Scientist: The target is a bacterial MPN domain-containing protein.

Target sequence: MRGRMQEHFFALLLDGRHALRGERLVSVGTLGQSLVHPREVFGPAVRESAAAVIVAHNHPSGDPTPSPQDVEVTRRLLEVSHVVGIPLLDHVVTSDDAWVSMRERVPGLEFGGAT

Starting nanobody, numbered sequentially along the chain: QVQLVESGGGLVQAGGSLRLSCAASGRTDNLLVIGWFRQAPGKEREIVGAINIIIGTTYYADSVRGRVTISRDYAQNTVYLQMNSLKPEDTAVYYCAATSRYLYRYENAEGEFDYWGQGTQVTVSS

Backbone model:
């Protein structure tokens, strides 16, 4: 995380046991709807036969509180996850010293997977 | 296969500090979480903390929160457990464990860890 002056958005591709199959860097720069398109997450997921996906990104500010834009991107990803049948399990927002699970902290987002 | 080797255990006086190391070798490219567990005499093994080695998130059990830090040296494929303000109650065998699975919760997660080290003894004298 040191030396990152911009937001980095990643997708973790998981198999049927939720074991890591691969990691993909989706975007670099200020997070917005045009910078994080669902196809950049679910395209690789489909091609690699992922059973589930986790997404994560950092806040260089040091505050891991999800922004309104983070929630909007997540809701869009969730819509696509349901259509393609590949559960999005969580969106984790990180900083140097802390992190937030949107699955746990943002009501109204219906993430997939077991409890 | 993955091999985990703990080091850095020993005898320390109460109030002191100790750093444990977990070196991972073998087929480590799909590991996602490294955890530290401990087992005191006559007690069940319990989680001390964990790190997601891809995302960098950490978890610490309430019994050690504020006194321990987990970090990673990416170049050496090694995870550290820094323990400060040690108490006699911290006396235990400490285990490093690893899994490739994503974990929602770390409490009672022992069964999710597939690979285990042999353990290193930490003894805190009063």
């Amino acid at each position: 995380m040191r030396g990152r002056m911009q937001e980095h958005f990643f997708a973790l591709l998981l198999d049927g046991r939720h074991a890591l199959r691969g990691e993909r860097l989706v975007s670099v720069g200020t997070l917005g709807q045009s910078l994080v398109h669902p196809r950049e997450v679910f395209g690789p997921a489909v091609r690699e036969s992922a059973a589930a996906v986790i997404v994560a990104h950092n806040h260089p500010s040091g505050d891991p509180t999800p922004s309104p834009q983070d929630v909007e991107v997540t809701r869009r990803l969730l819509e696509v996850s349901h259509v393609v049948g590949i559960p999005l399990l969580d969106h984790v927002v990180t900083s140097d010293d802390a992190w937030v699970s949107m699955r746990e902290r943002v009501p109204g987002l219906e993430f997939g997977g077991a409890t | 296969q993955v091999q985990l080797v703990e080091s850095g255990g020993g005898l320390v006086q109460a109030g002191g500090s100790l750093r444990l190391s977990c070196a991972a070798s073998g087929r480590t490219d799909n590991l996602l979480v490294i955890g530290w567990f401990r087992q005191a005499p006559g007690k069940e093994r319990e989680i001390v903390g964990a790190i997601n080695i891809i995302i960098g998130t950490t978890y610490y059990a309430d019994s050690v929160r504020g006194r321990v830090t987990i970090s990673r040296d990416y170049a050496q494929n090694t995870v550290y457990l820094q323990m400060n303000s040690l108490k006699p109650e911290d006396t235990a065998v400490y285990y490093c464990a690893a899994t490739s699975r994503y974990l929602y919760r770390y409490e009672n997660a022992e069964g999710e860890f597939d690979y285990w080290g042999q353990g290193t003894q930490v003894t805190v004298s009063s």

All structures here, and all gains, losses and ties in binding, are computational estimates rather than measurements.

Scientist: The binder's Y104, in CDR3, rests against the target's L89 and R103. Can you tell me whether Y104Q damages the interface?

Colleague: No, it is predicted to benefit binding, and this mutant becomes the parent sequence. Q104 only grazes the target around L89 and R103, while the binder's Y102 gains contact with target L14. Removing the bulky ring may let the loop settle better.

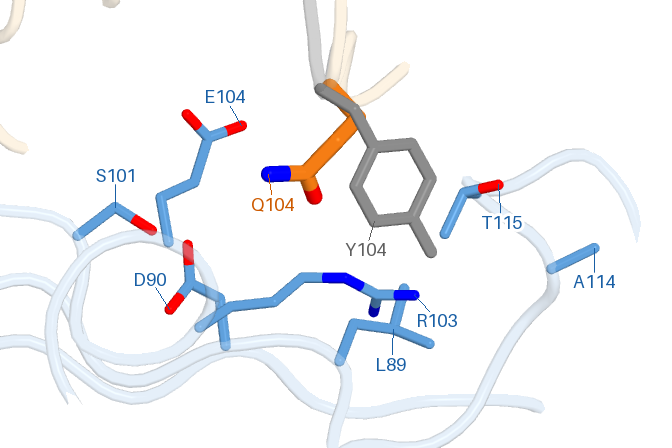
Y104Q near target L89 and R103, with the old side chain gray, the new one orange and target residues blue. The close-ups each come from a single predicted structure, whose polar contacts are dashed; a bond that most other predictions lack is treated as absent in the text.

Scientist: Next along CDR3, R105 brushes the target's E104 and T115. Could R105Y boost affinity?

Colleague: No, predicted binding stays about level, so we keep R105. Tyrosine makes the same glancing contacts, suggesting the charge contributes little.

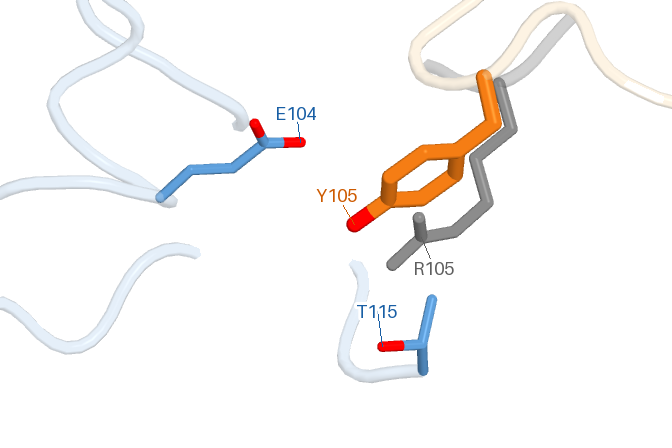
R105Y beside target E104 and T115.

Scientist: L31 in CDR1 has no lasting target contact, while R101 in CDR3 lies against the target's R17, H18 and A19. Your verdict on L31G+R101K: tighter, looser or the same?

Colleague: Looser, by prediction. K101 packs only against A19 and still sits near the positive charge of R17, while G31 makes no lasting contact either. Lost packing or a floppier CDR1 could be responsible.

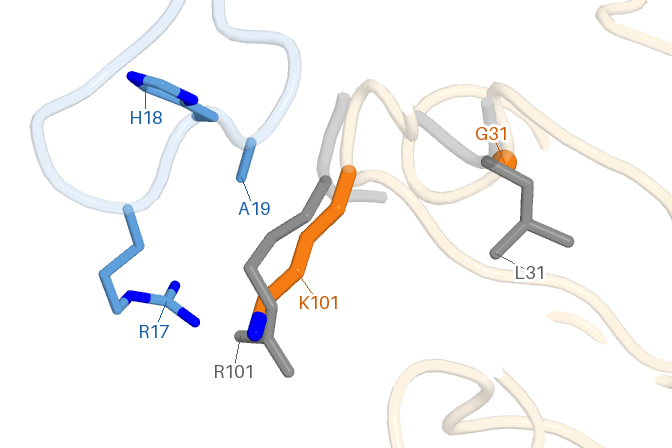
L31G+R101K, with target R17, H18 and A19.

Scientist: T58 in CDR2 grazes target W99, and S100 in CDR3 shares a backbone hydrogen bond with target L20. What would you expect from T58M+S100K?

Colleague: Expect roughly unchanged binding, so the parent sequence stays. M58 makes a backbone hydrogen bond to W99, and K100 keeps the one to L20. Main-chain bonds can survive very different side chains, which may explain the tolerance.

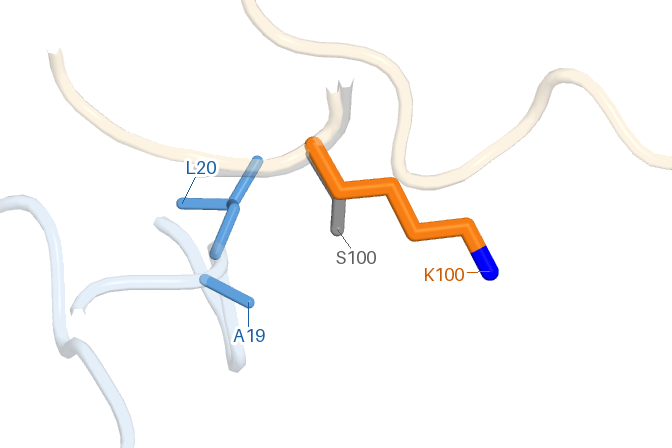
S100K beside target A19 and L20.

Scientist: I55 in CDR2 nestles against the target's L12 and A56. True or false: I55V would cost some binding.

Colleague: True, the prediction shows a loss. V55 touches A56 and V92 but no longer L12. Valine is one carbon smaller and probably fills this hydrophobic patch on the target's strands less well.

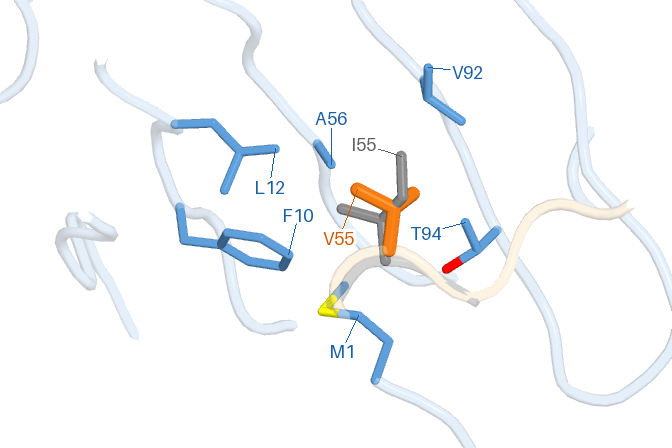
I55V among target L12, A56 and V92.

Scientist: The binder's Y102 packs against target L14 and I54, and its backbone bonds to that of H18. Might the Y102F mutant bind more poorly?

Colleague: Yes, far poorer binding is expected. F102 keeps the backbone bond and I54 but trades L14 for V92, and the binder's R101 loses its packing on target R17, H18 and A19. New contacts, including a salt bridge from binder R105 to target E104, don't compensate. The hydroxyl may help seat the loop.

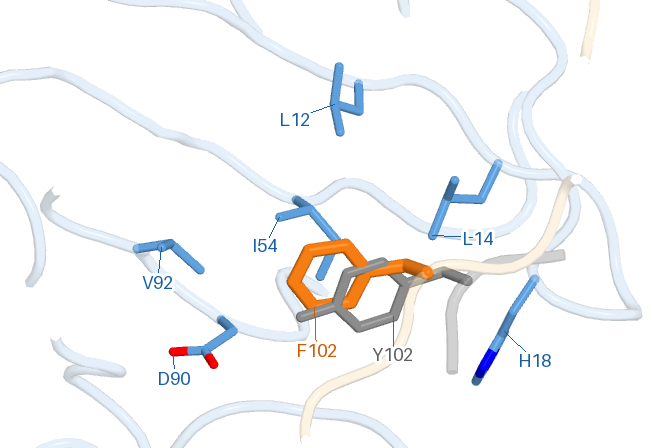
Y102F with target L14, H18, I54, D90 and V92.

Scientist: Back in CDR2, I55 sits on target L12 and A56, and T58 just reaches target W99. Does I55G+T58A damage the interface?

Colleague: Yes, predicted binding suffers badly, and the binder can't be placed reliably on the target. Given the valine result, I suspect the loss of the I55 side chain, though T58A may contribute.

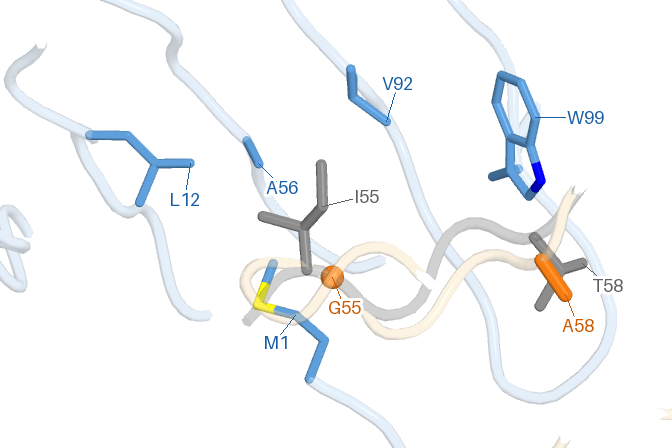
I55G+T58A laid onto the parent's pose, near target L12, A56 and W99.

Scientist: Could R105K strengthen binding, given the arginine's light contact with target E104 and T115?

Colleague: No, binding likely stays level in the model, and we keep the arginine. K105 has no persistent target contact, again suggesting a peripheral position.

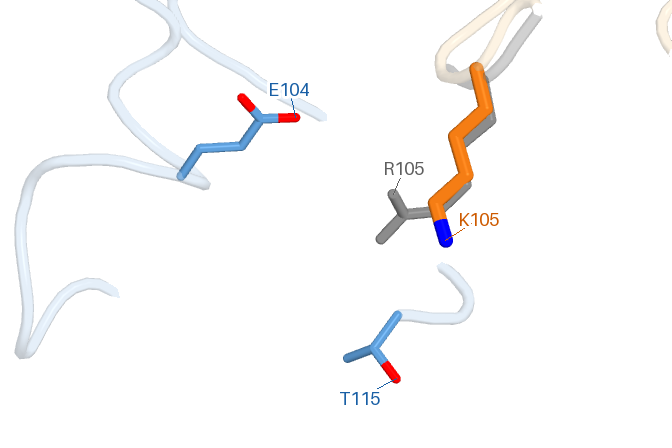
R105K near target E104 and T115.

Scientist: Now take Y102E+R105K, replacing the tyrosine on target L14, I54 and H18 along with that arginine. Tighter, looser or the same?

Colleague: Much looser, computationally. E102 retains the H18 backbone bond and target I54 but loses L14. K105 stays out of contact, and the binder's own I54 picks up target L12. Since R105K alone is neutral, the likely cause is glutamate, whose charge suits this hydrophobic surface poorly.

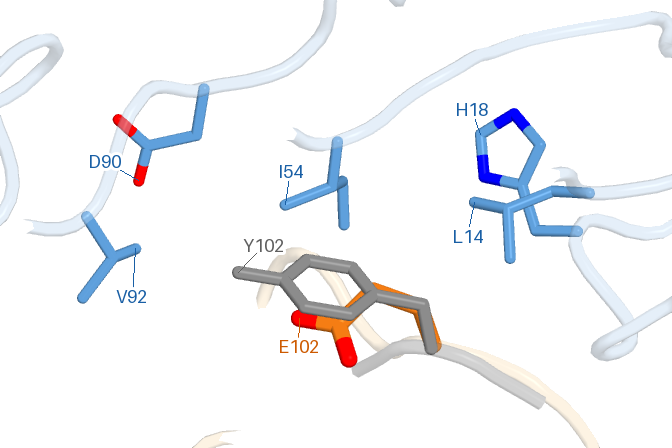
Y102E with target L14, H18, I54 and D90.

Scientist: The binder's I54, in CDR2, leans on the target's E23. What would you expect from I54R?

Colleague: Expect stronger binding, probably, and this becomes the parent sequence. R54 forms a salt bridge with E23 and packs against target L12 and L20, while the binder's Y102 adds target L89. Arginine seems to suit both surfaces, with a long stem for the leucines and a positive tip for the glutamate.

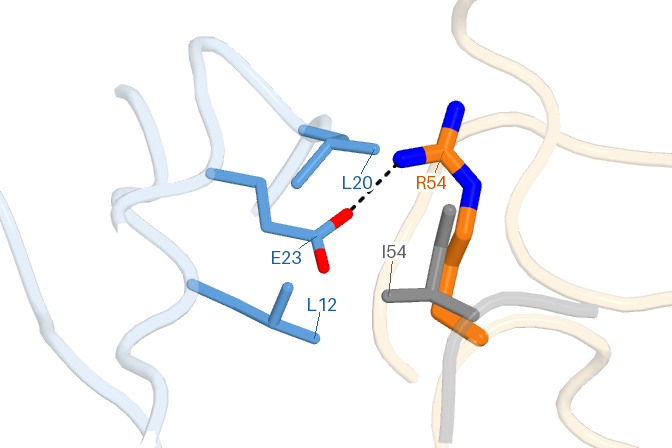
I54R with target L12, L20 and E23.

Scientist: Binder I55 now contacts target L12, A56 and V92, while Y102 contacts target L14, I54, L89 and the H18 backbone. True or false: I55Y+Y102D would cost binding.

Colleague: True, the predicted loss is large, and no dependable binding mode emerges. Tyrosine may crowd the patch at 55, and aspartate brings a charge to the hydrophobic site at 102. Either could be responsible.

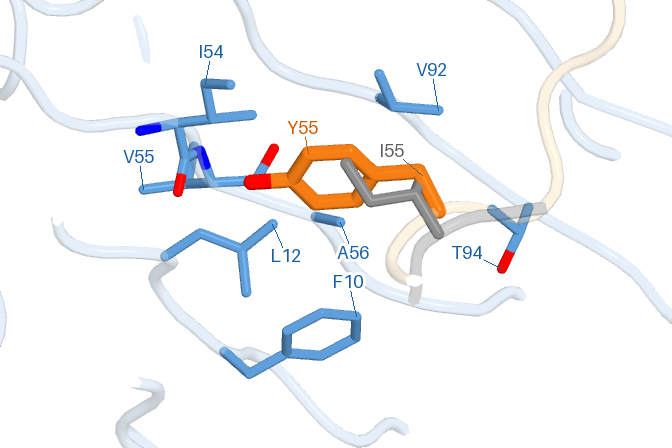
I55Y laid onto the parent's pose, among target L12, A56 and V92.

Scientist: S100 bonds to the backbone of target L20, and Y102 has the contacts just described. Might S100A+Y102F bind more poorly?

Colleague: Yes, much poorer binding is expected. Both positions keep their contacts, so those don't explain it. The earlier Y102F result points toward the missing tyrosine hydroxyl.

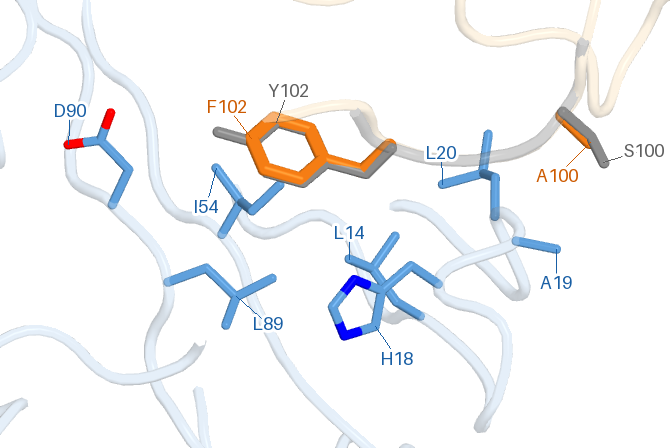
S100A+Y102F with target L14, H18, L20, I54 and L89.

Scientist: Does S100N by itself damage the interface, where serine makes that backbone bond to target L20?

Colleague: No, predicted binding holds, and we keep serine. N100 preserves the bond, consistent with the main chain doing the work here.

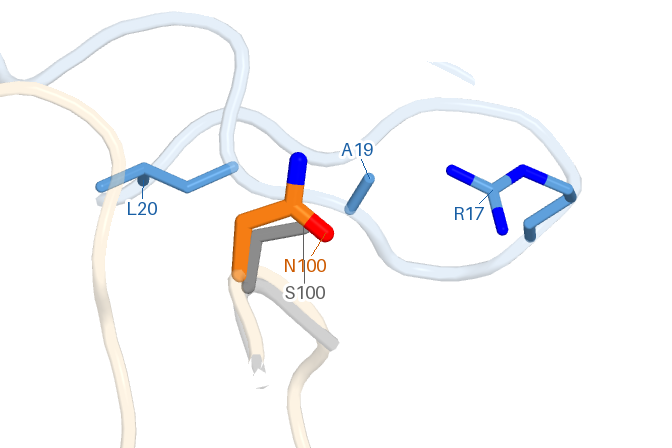
S100N near target R17, A19 and L20.

Scientist: Could S100W+Y102E boost affinity? It changes both residues that pair with the target backbone at L20 and H18.

Colleague: No, it sharply reduces predicted binding. The binder docks differently, with W100 making no lasting contact and E102 lying against target E23, R24 and L25. Both backbone bonds are gone. Glutamate has already fared poorly at 102, so the tryptophan's share is unclear.

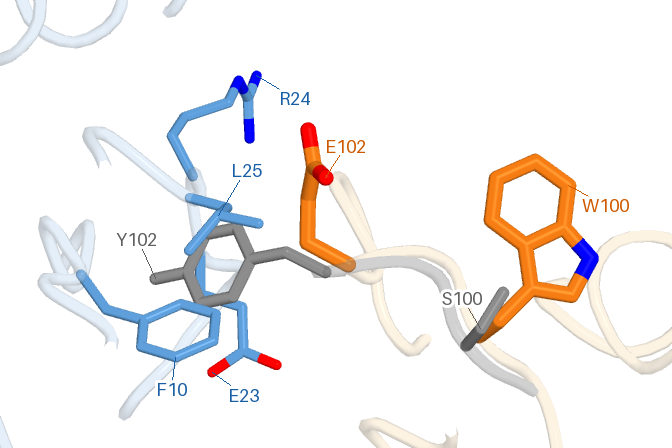
S100W+Y102E near target E23, R24 and L25, with the old binder laid onto the new pose.

Scientist: What is your verdict on Y102V, a small hydrophobic residue replacing the ring that meets target L14, I54 and L89?

Colleague: Far looser, in the prediction. V102 keeps L14, I54 and the H18 backbone bond but loses L89. Together with phenylalanine, this suggests hydrophobicity is insufficient and the site favors both tyrosine's reach and its hydroxyl.

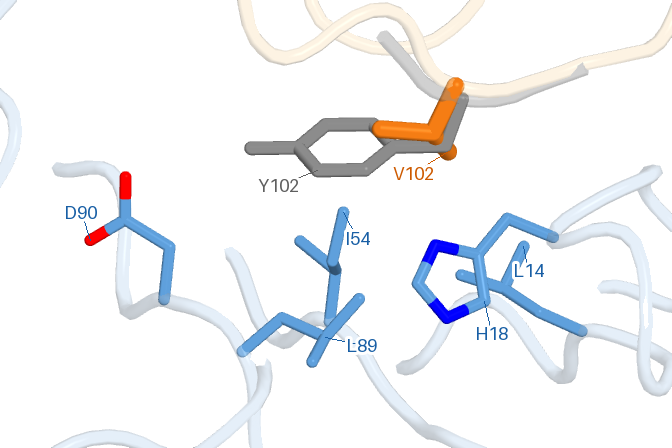
Y102V with target L14, H18, I54 and L89.

Scientist: N30 in CDR1 skims target L20, and the binder's Q104 now hydrogen-bonds to target R103. What would you expect from N30L+Q104R?

Colleague: Expect stronger binding, and the pair enters the parent sequence. L30 packs against target L20 and R21, while R104 lies against R103 despite their like charges. Added hydrophobic contact from leucine is a plausible reason, but neither change appears alone, so neither can take the credit.

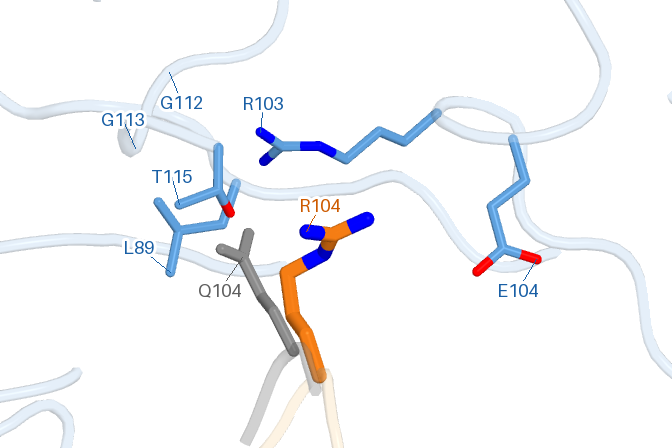
Q104R near target L89, R103 and E104.

Scientist: E110 in CDR3 has no sustained contact with the target. True or false: E110A would cost binding.

Colleague: False, predicted binding is retained, and the parent sequence stays. A110 is also out of contact, which probably explains the indifference.

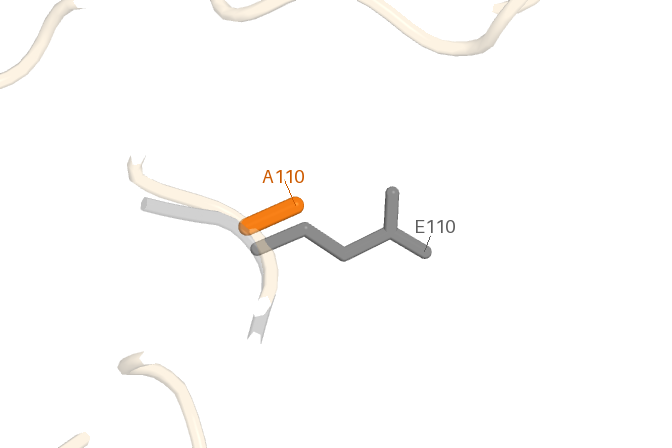
E110A, with no target residue close enough to draw.

Scientist: Which design is best overall?

Colleague: The one carrying N30L+I54R+Y104R relative to the start. It is predicted to bind far better, with a confidently modelled interface.

Its sequence is: QVQLVESGGGLVQAGGSLRLSCAASGRTDLLLVIGWFRQAPGKEREIVGAINIRIGTTYYADSVRGRVTISRDYAQNTVYLQMNSLKPEDTAVYYCAATSRYLRRYENAEGEFDYWGQGTQVTVSS

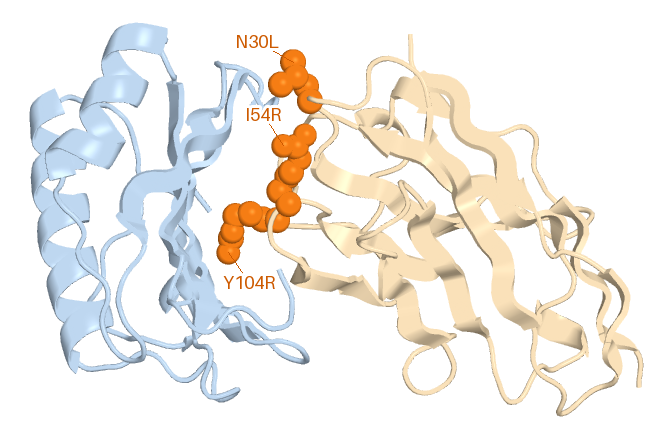
The final complex, with the target pale blue, the binder pale orange and side chains that differ from the start as orange spheres.

Scientist: So what does this target want from a binder?

Colleague: The predictions favor close coverage of its hydrophobic strand surface. That means tyrosine at binder position 102 against target L14, I54 and L89, isoleucine at 55 against target L12, A56 and V92, and arginine at 54 to cross target L12 and L20 and pair with E23.

They also favor keeping the backbone bonds from binder 100 and 102 to target L20 and H18. Around that core, the binder's L30 and L32 cover target L20, its T57 meets target W99, and its R101 rests on target H18 and A19. At binder 104, glutamine is favored over tyrosine, and arginine works at least alongside L30.

Binder positions 105 and 110 tolerate the changes tried, and 100 accepts asparagine, or lysine alongside T58M. The predictions argue against shrinking I55, making L31G+R101K together, and above all replacing Y102, even with phenylalanine.